# Reading the interface between a minibinder and Holliday junction resolvase

Target, Holliday junction resolvase: MKILSLDLSTKSSGYAVFEDEKLIDYGVIKSTDEDLLVRGNYMAEFVRLLCEKYGKFDLVGIEELKVLSNQATLVKLAQVQGMVLRELKDQEVKFVMPTVWRKKFKLNGKRADAKAKAIELCGELGYEVECDDDAEAILLGIYFQKGLTRKP

Starting minibinder, 89 residues: QRRVRFEVDVPADSDDPDERRLFREFVRAIMRVAVEAERGSVQIIRKGPGGGLVVIIITRDPPDAGERYLDEAERLVEEYRRRLRRLRQ

Predicted structure:
């Protein structure tokens, strides 16, 4: 069973790949280009390259967009997600609300505390991460993996 | 596991469409190196007028794999710089 998880954002996105319950790949794609379309295209291209490398996943798991009071930010996130989803047209994609998966790891507090805890949890699992983005992508992937292997 | 950090200062800030396309092609090639290296990470960071690019490549066994990915990244940087100079002639 092969799973790709994506923690997408407008400037820094994390990914993780699991095969048979083992983390086999993970990382971060960042860009500080001022143009959202340029940043989104970099993230979409990286995802396309992941799909070239690994082929078809049994699941691609993505954090669902949360309703935000700032509509401009929500629109930007949706545009980047749309660019990435284009590259996932041949994949089985599922979304999960942030509150649902974050609760499983007790990441549902203040943003700064949740980021630090995500990094700490990955360290406890023996994974060397660069930042909160790849840490959260790993934890998100663990969430989806358990969802597929839950006992009846 | 070996962690290899590859950081270069390459021109990345241009209004010329051909130079922007060349830079995007270069970044795509570097992304491929990172993806093939497993646990690769790519940061495209602008460091003022000169620009900059940070690539972090983490490789597994065998130990010489890191040298292959670093050599390929360096080749891509040299190719990018050469092609950019040609465009600016």
């Amino acid at each position: 069973m092969k799973i790709l998880s994506l923690d997408l954002s407008t400037k820094s996105s994390g990914y993780a790949v699991f095969e048979d319950e083992k983390l086999i790949d993970y990382g971060v794609i960042k860009s500080t280009d001022e143009d959202l379309l340029v940043r989104g295209n970099y993230m979409a291209e990286f995802v396309r390259l992941l799909c070239e490398k690994y082929g078809k996943f049994d699941l691609v798991g993505i954090e669902e967009l949360k309703v935000l009071s700032n509509q401009a930010t929500l629109v930007k996130l949706a545009q980047v997600q749309g660019m990435v989803l284009r590259e996932l047209k041949d994949q089985e994609v599922k979304f999960v609300m942030p509150t649902v998966w974050r609760k499983k790891f007790k990441l549902n507090g203040k943003r700064a505390d949740a980021k630090a805890k995500a990094i700490e949890l990955c360290g406890e699992l023996g994974y060397e991460v660069e930042c909160d983005d790849d840490a959260e992508a790993i934890l998100l992937g663990i969430y989806f993996q358990k969802g597929l292997t839950r006992k009846p | 596991q070996r962690r290899v950090r590859f950081e270069v200062d390459v021109p990345a800030d241009s209004d010329d469409p051909d130079e922007r396309r060349l830079f995007r092609e270069f970044v795509r090639a570097i992304m491929r190196v990172a993806v093939e290296a497993e646990r690769g990470s790519v940061q495209i960071i602008r460091k003022g007028p000169g620009g900059g690019l940070v690539v972090i490549i983490i490789t597994r066994d065998p130990p010489d794999a890191g040298e292959r990915y670093l050599d390929e990244a360096e080749r891509l940087v040299e190719e990018y710089r050469r092609r950019l100079r040609r465009l600016r002639q």

The site has two main parts. A target strand running through Val28, Ile29 and Lys30 pairs with the binder's second strand through backbone hydrogen bonds. Beside it, a target helix presents Tyr42, Phe46 and Leu49 to the binder's first helix, bordered by the charged Glu45, Arg48, Glu52 and Lys53.

All structures and binding effects here come from computation rather than experiment. Each variant makes one or two changes to the baseline, the best binder so far, and is compared with it.

## The paired strands and the neighboring helix

The binder's Val42 pairs its backbone with target Val28 and Lys30 and rests against Ile29. What does V42E do?

It is predicted to weaken binding greatly. Glu42 forms a salt bridge with target Lys30, but the backbone pairing and packing at this position disappear. An ion pair is probably poor compensation for a nonpolar, beta-branched residue that suits a strand.

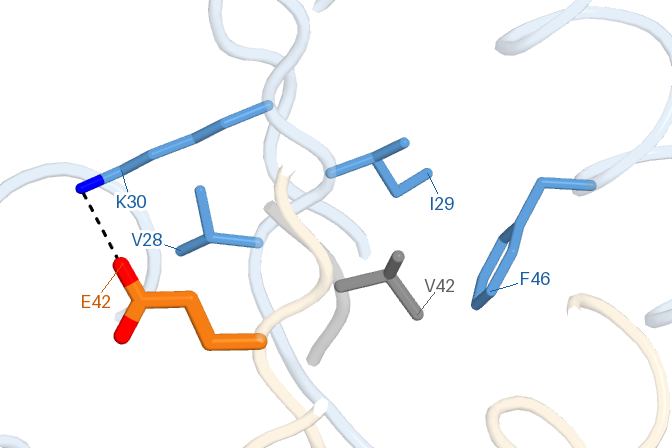
V42E is shown with the old side chain in gray, the new one in orange, and target Val28, Ile29, Lys30 and Phe46 in blue. Throughout, dashed lines are the polar contacts of just the one model drawn; the description keeps to bonds found in a majority of the models.

On the binder's first helix, Met31 lies against target Tyr42, Glu45 and Phe46. How does M31Y fare?

Predicted binding is much weaker. Tyr31 keeps both aromatic neighbors but loses target Glu45, and binder Val42 comes away from target Ile29. A rigid ring may fit this space less well than flexible methionine.

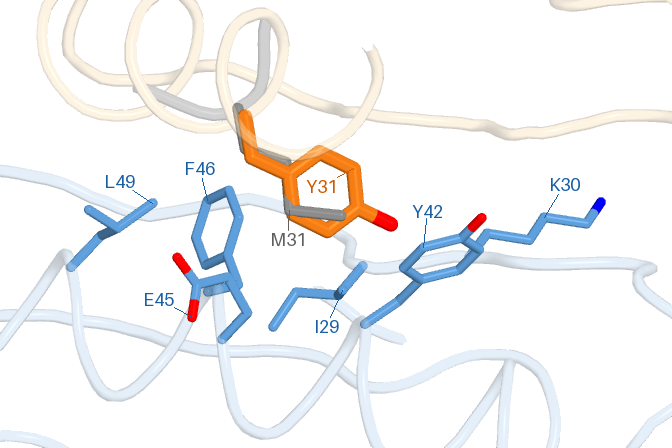
M31Y is shown with target residues including Ile29, Tyr42, Glu45 and Phe46.

Ile45, on the binder's second strand, only grazes target Thr32. What follows from I45Q?

Predicted binding is essentially unchanged, and the change is not kept. Gln45 grazes the same threonine, suggesting that this side chain contributes little to the interface.

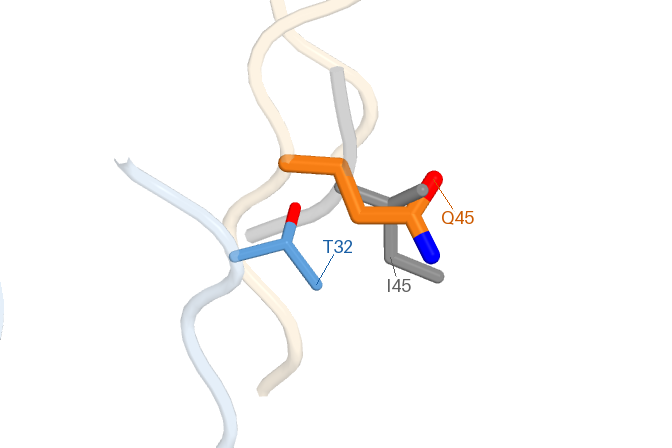
I45Q is shown beside target Thr32.

Binder Met31 meets the target helix, while Ser41, on the second strand, touches target Val28 and hydrogen-bonds to its backbone and to Glu130. What happens with M31V and S41L together?

The pair is predicted to weaken binding sharply, and no reliable bound arrangement emerges. Valine has less reach and leucine lacks a hydroxyl, so either could contribute, but their effects cannot be separated.

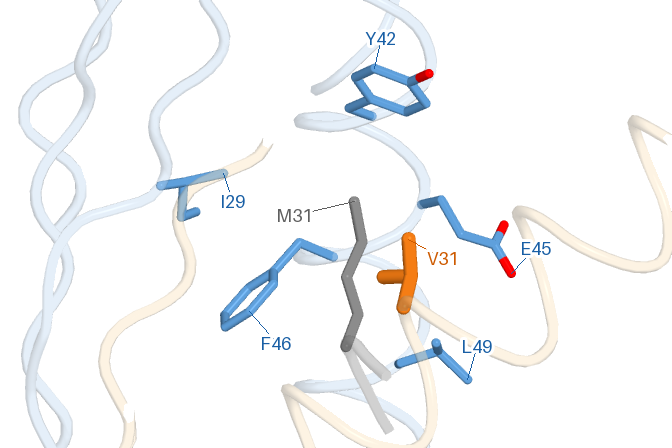
M31V is shown with target Ile29, Tyr42, Glu45, Phe46 and Leu49.

The binder's Ile44 pairs with the backbone of target Lys30 and Thr32 and sits against Ser31 and Tyr42. What is the effect of I44S?

This change is predicted to weaken binding. Ser44 merely brushes target Lys30, and binder Val42 loses its hold on target Val28 and Ile29. The isoleucine side chain likely helps keep the paired strands seated.

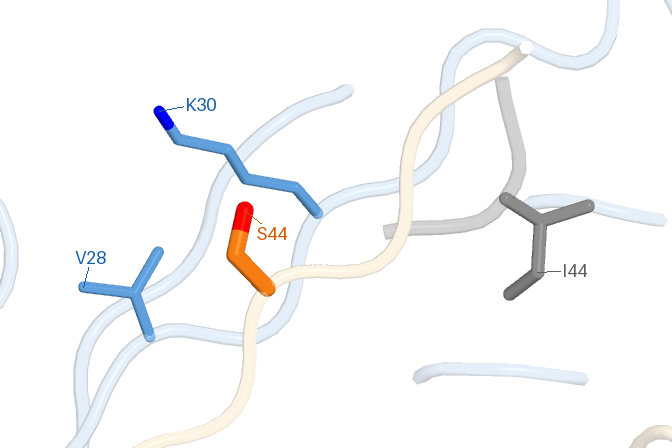
I44S is shown with target Val28 and Lys30, with the old binder overlaid on the new pose.

## The loops and the rim

In the binder, loop residue Ser14 makes no lasting target contact, and Arg24 on the first helix just reaches target Tyr42. What comes of S14R with R24G?

Together they are predicted to strengthen binding, and both enter the baseline. Neither new residue touches the target consistently, so the contacts do not explain the gain.

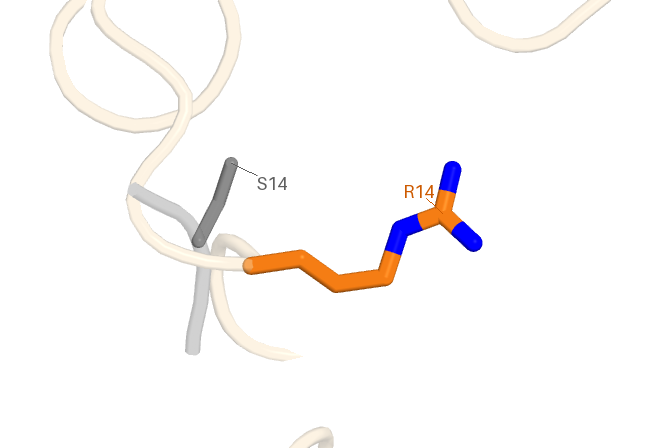
S14R is shown with no target residue near enough to draw.

Ala65 sits in a binder loop with no regular partner on the target. How does A65V compare?

Binding is predicted to weaken. Val65 also lacks a partner, although binder Arg60 gains a hydrogen bond to the backbone of target Glu128. The interface offers no clear reason for the loss.

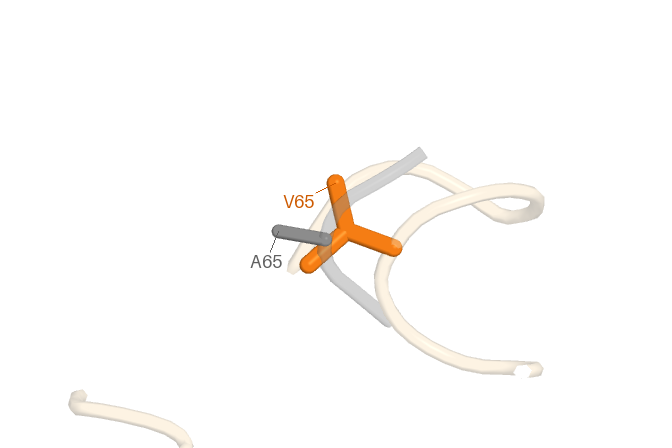
A65V is shown with no target residue in drawing range.

Binder Glu38, in the loop before the second strand, lightly touches target Ile24, Asp25, Tyr26, Lys53 and Tyr54. What does E38F bring?

It is predicted to strengthen binding and joins S14R and R24G in the baseline. The Phe38 backbone hydrogen-bonds to target Lys53, while binder Arg39 and Gly40 gain contacts with target Asp25. Removing a negative charge near that aspartate may let the loop settle closer; the ring itself shows no clear packing role.

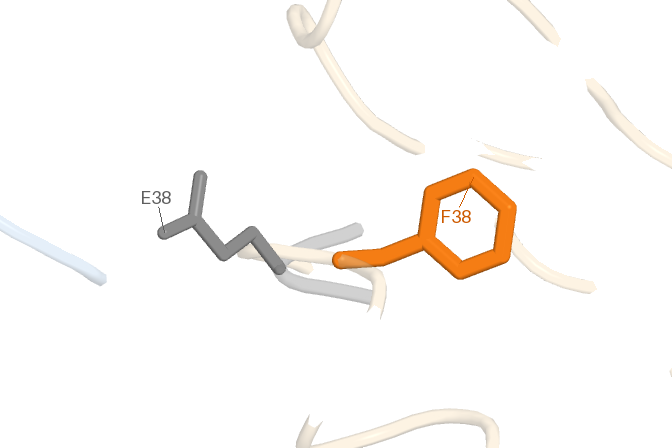
E38F is shown with the old binder overlaid on the new pose and no target residue close enough to draw.

## The helix face and its charged border

On the binder's first helix, Val27 leans on target Tyr42 and Arg28 on target Glu45. What results from V27I with R28E?

The combination is predicted to weaken binding. Ile27 retains the tyrosine contact, while Glu28 forms a salt bridge with target Arg48 but lies near the negative Glu45. Binder Phe38 and Gly40 also lose backbone hydrogen bonds to the target, which may contribute.

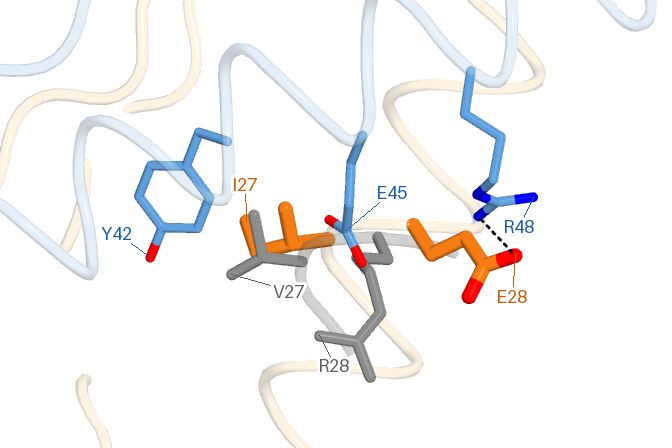
R28E and V27I are shown with target Tyr42, Glu45 and Arg48.

What about R28E alone, replacing the same binder arginine against target Glu45?

Here predicted binding weakens greatly. Glu28 again bridges to target Arg48 while lying close to Glu45. Charge repulsion may be a cost in this setting, but the milder loss alongside V27I suggests that the rest of the binder matters.

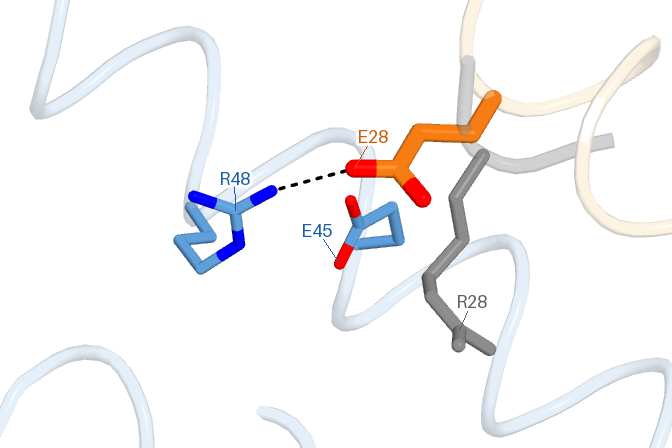
R28E is shown with target Glu45 and Arg48.

Binder Met31 now touches target Tyr42, Glu45, Phe46 and Leu49, and binder Ile45 rests on target Thr32. How do M31F and I45K fare together?

They are predicted to weaken binding. Phe31 misses target Phe46, Lys45 only skims target Thr32, and binder Val42 loses target Ile29. That last loss echoes M31Y and hints that a ring at binder position 31 disturbs the nearby strand, though I45K may share responsibility.

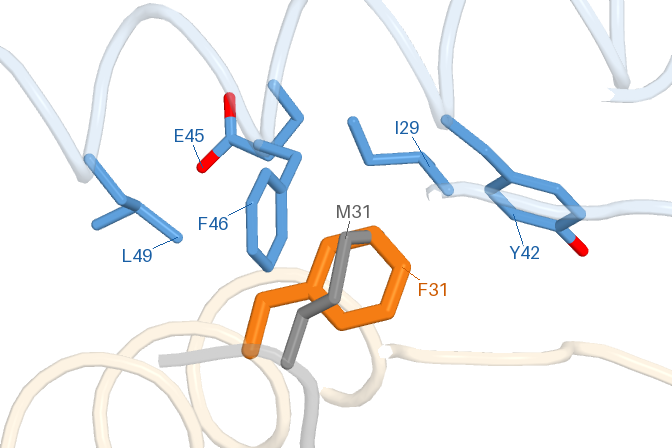
M31F is shown among target Ile29, Tyr42, Glu45, Phe46 and Leu49.

## Across the strand and helix contacts

Gln43, on the binder's second strand, lies against target Lys30. What does Q43L do?

Weaker binding is predicted. The binder shifts, and Leu43 takes on the role Val42 has in the baseline, pairing with target Val28 and Lys30 and touching Ile29 and Phe46. A nonpolar residue here may encourage a less favorable strand alignment.

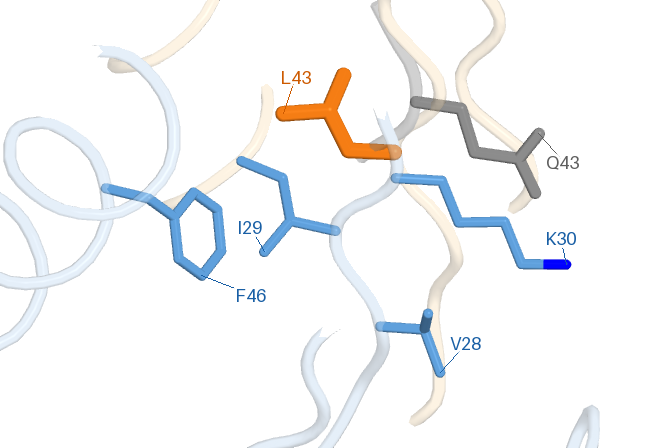
Q43L is shown with target Val28, Ile29, Lys30 and Phe46.

Binder Ser41 hydrogen-bonds to target Glu130 and to the backbone of target Val28. What is the effect of S41Y?

The change is predicted to weaken binding. Tyr41 makes neither bond and has only glancing contact with the valine. Although tyrosine also carries a hydroxyl, its ring probably holds that group too far out to replace serine's.

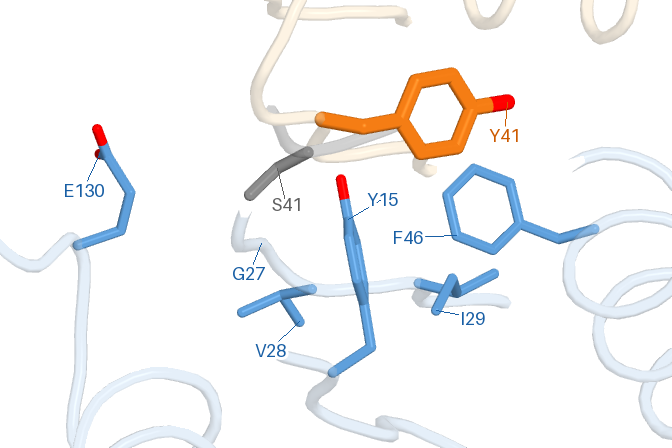
S41Y is shown with target residues including Tyr15, Val28 and Glu130.

Binder Ala12 lies in a loop without persistent target contact, and binder Arg28 still rests on target Glu45. What happens when A12G accompanies R28E?

This pair is predicted to strengthen binding, and both changes pass into the baseline. Gly12 has no stable target contact, and Glu28 lies against target Glu45 despite their like charges, with no bridge to Arg48. Since R28E alone fares poorly on the same baseline, A12G makes the difference in this pairing, though it is untested alone. Glycine may let the loop adjust, but the contacts do not account for the gain.

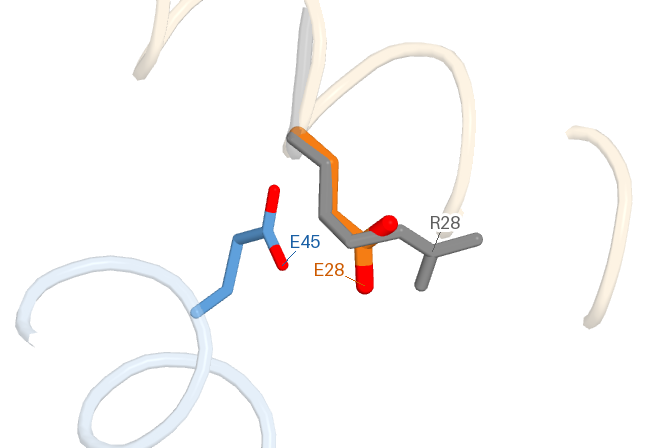
R28E is shown next to target Glu45.

Binder Val42 pairs with target Val28 and Lys30 and nestles against Ile29 and Phe46, while binder Gln43 touches target Lys30. What follows from V42F with Q43V?

Binding is predicted to weaken substantially. The binder moves, Val43 takes over the backbone pairing, and Phe42 lies against target Val28 and Glu130. As with Q43L, the strand appears to slip by a residue, perhaps pushed by the bulky ring, drawn by the new valine, or both.

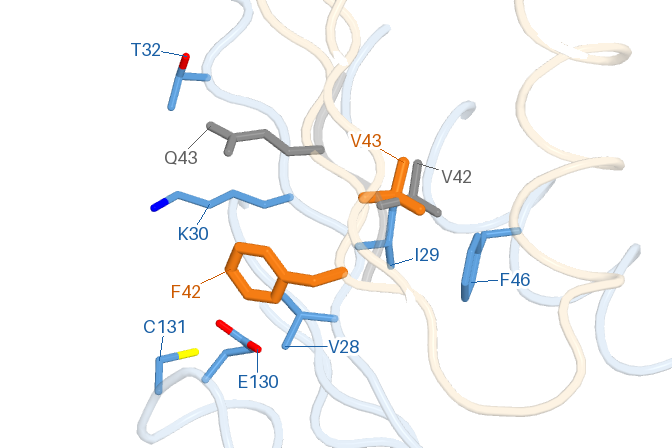
V42F and Q43V are shown with target residues including Val28, Ile29, Lys30 and Glu130.

Binder Val27 touches target Tyr42, and binder Met31 spans target Tyr42, Glu45, Phe46 and Leu49. How does V27I with M31F compare?

The variant is predicted to weaken binding greatly. Ile27 keeps its tyrosine contact, but Phe31 loses target Leu49, and binder Gln1, Phe38 and Arg39 also lose contacts. Enlarging residues a helical turn apart may crowd this face, though neither change is isolated here.

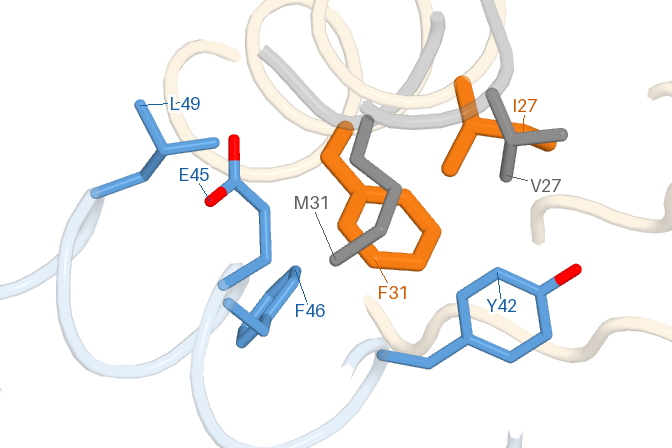
M31F and V27I are shown with target Tyr42, Glu45, Phe46 and Leu49.

Binder Glu28 sits against target Glu45, while Lys47, on the binder's second strand, has no regular target partner. What comes of E28R with K47E?

Predicted binding weakens. Arg28 touches the same glutamate without the like-charge pairing, and Glu47 finds no steady partner. The contacts leave this loss unexplained, and it cannot be assigned to either change.

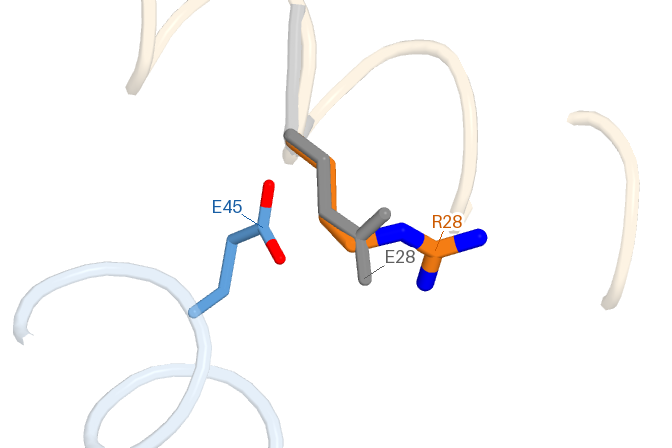
E28R is shown beside target Glu45.

On the binder's first helix, Phe23 brushes target Tyr42, while Val35 fits against target Phe46 and Leu49 and makes a backbone hydrogen bond to Lys53. What do F23M and V35A do together?

They are predicted to weaken binding sharply. Met23 still brushes the tyrosine, and Ala35 keeps the hydrogen bond but loses the nonpolar packing. Binder Met31 also loses target Leu49. Alanine's short reach is a plausible cause, although F23M cannot be ruled out.

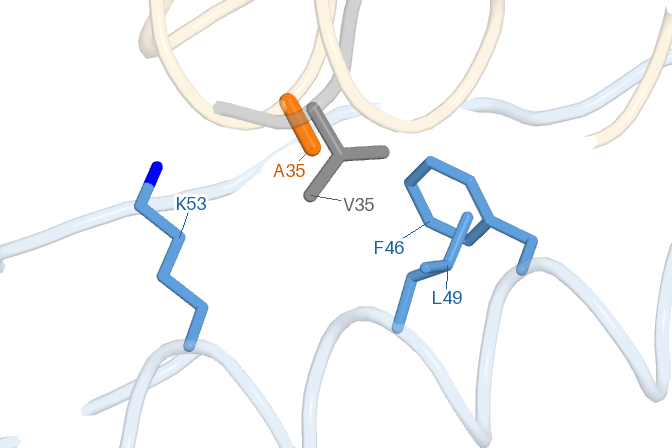
V35A is shown with target Phe46, Leu49 and Lys53.

## The whole interface

The best design carries A12G, S14R, R24G, R28E and E38F, and is predicted to bind far more strongly than the starting one, with a confidently modelled interface.

Final minibinder: QRRVRFEVDVPGDRDDPDERRLFGEFVEAIMRVAVEAFRGSVQIIRKGPGGGLVVIIITRDPPDAGERYLDEAERLVEEYRRRLRRLRQ

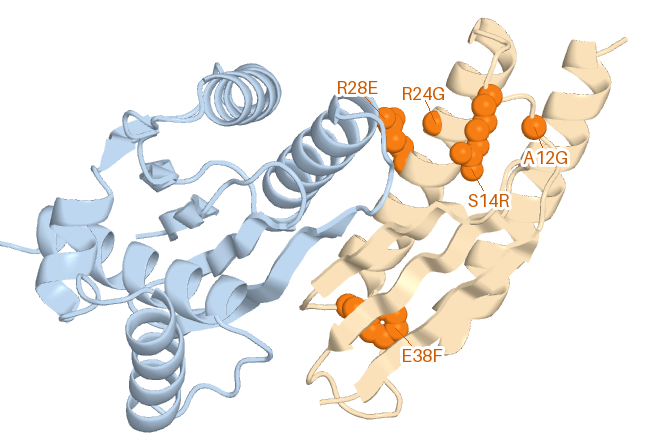
The final complex is shown with the target in pale blue, the binder in pale orange and the side chains that differ from the start as orange spheres.

The predictions favor a binder strand that pairs with target Val28, Lys30 and Thr32, held by nonpolar, beta-branched residues at binder positions 42 and 44. Beside them, they prefer the small, hydrogen-bonding Ser41 and the polar Gln43. Against target Tyr42, Phe46 and Leu49, they favor a binder helix with flexible Met31 flanked by Val27 and Val35.

At the rim, the predictions prefer phenylalanine to glutamate at binder position 38, near target Asp25. They also favor two pairs of binder residues for reasons the contacts leave open: Arg14 with Gly24, and Gly12 with Glu28. Among these variants, Glu28 is favored only alongside Gly12.

On the binder, the predictions argue against a ring at position 31, bulk at 41, a negative charge at 42, a nonpolar residue at 43 and a small polar one at 44. With less certainty, because the evidence comes from paired changes, they also discourage enlarging Val42 or shortening Met31 or Val35.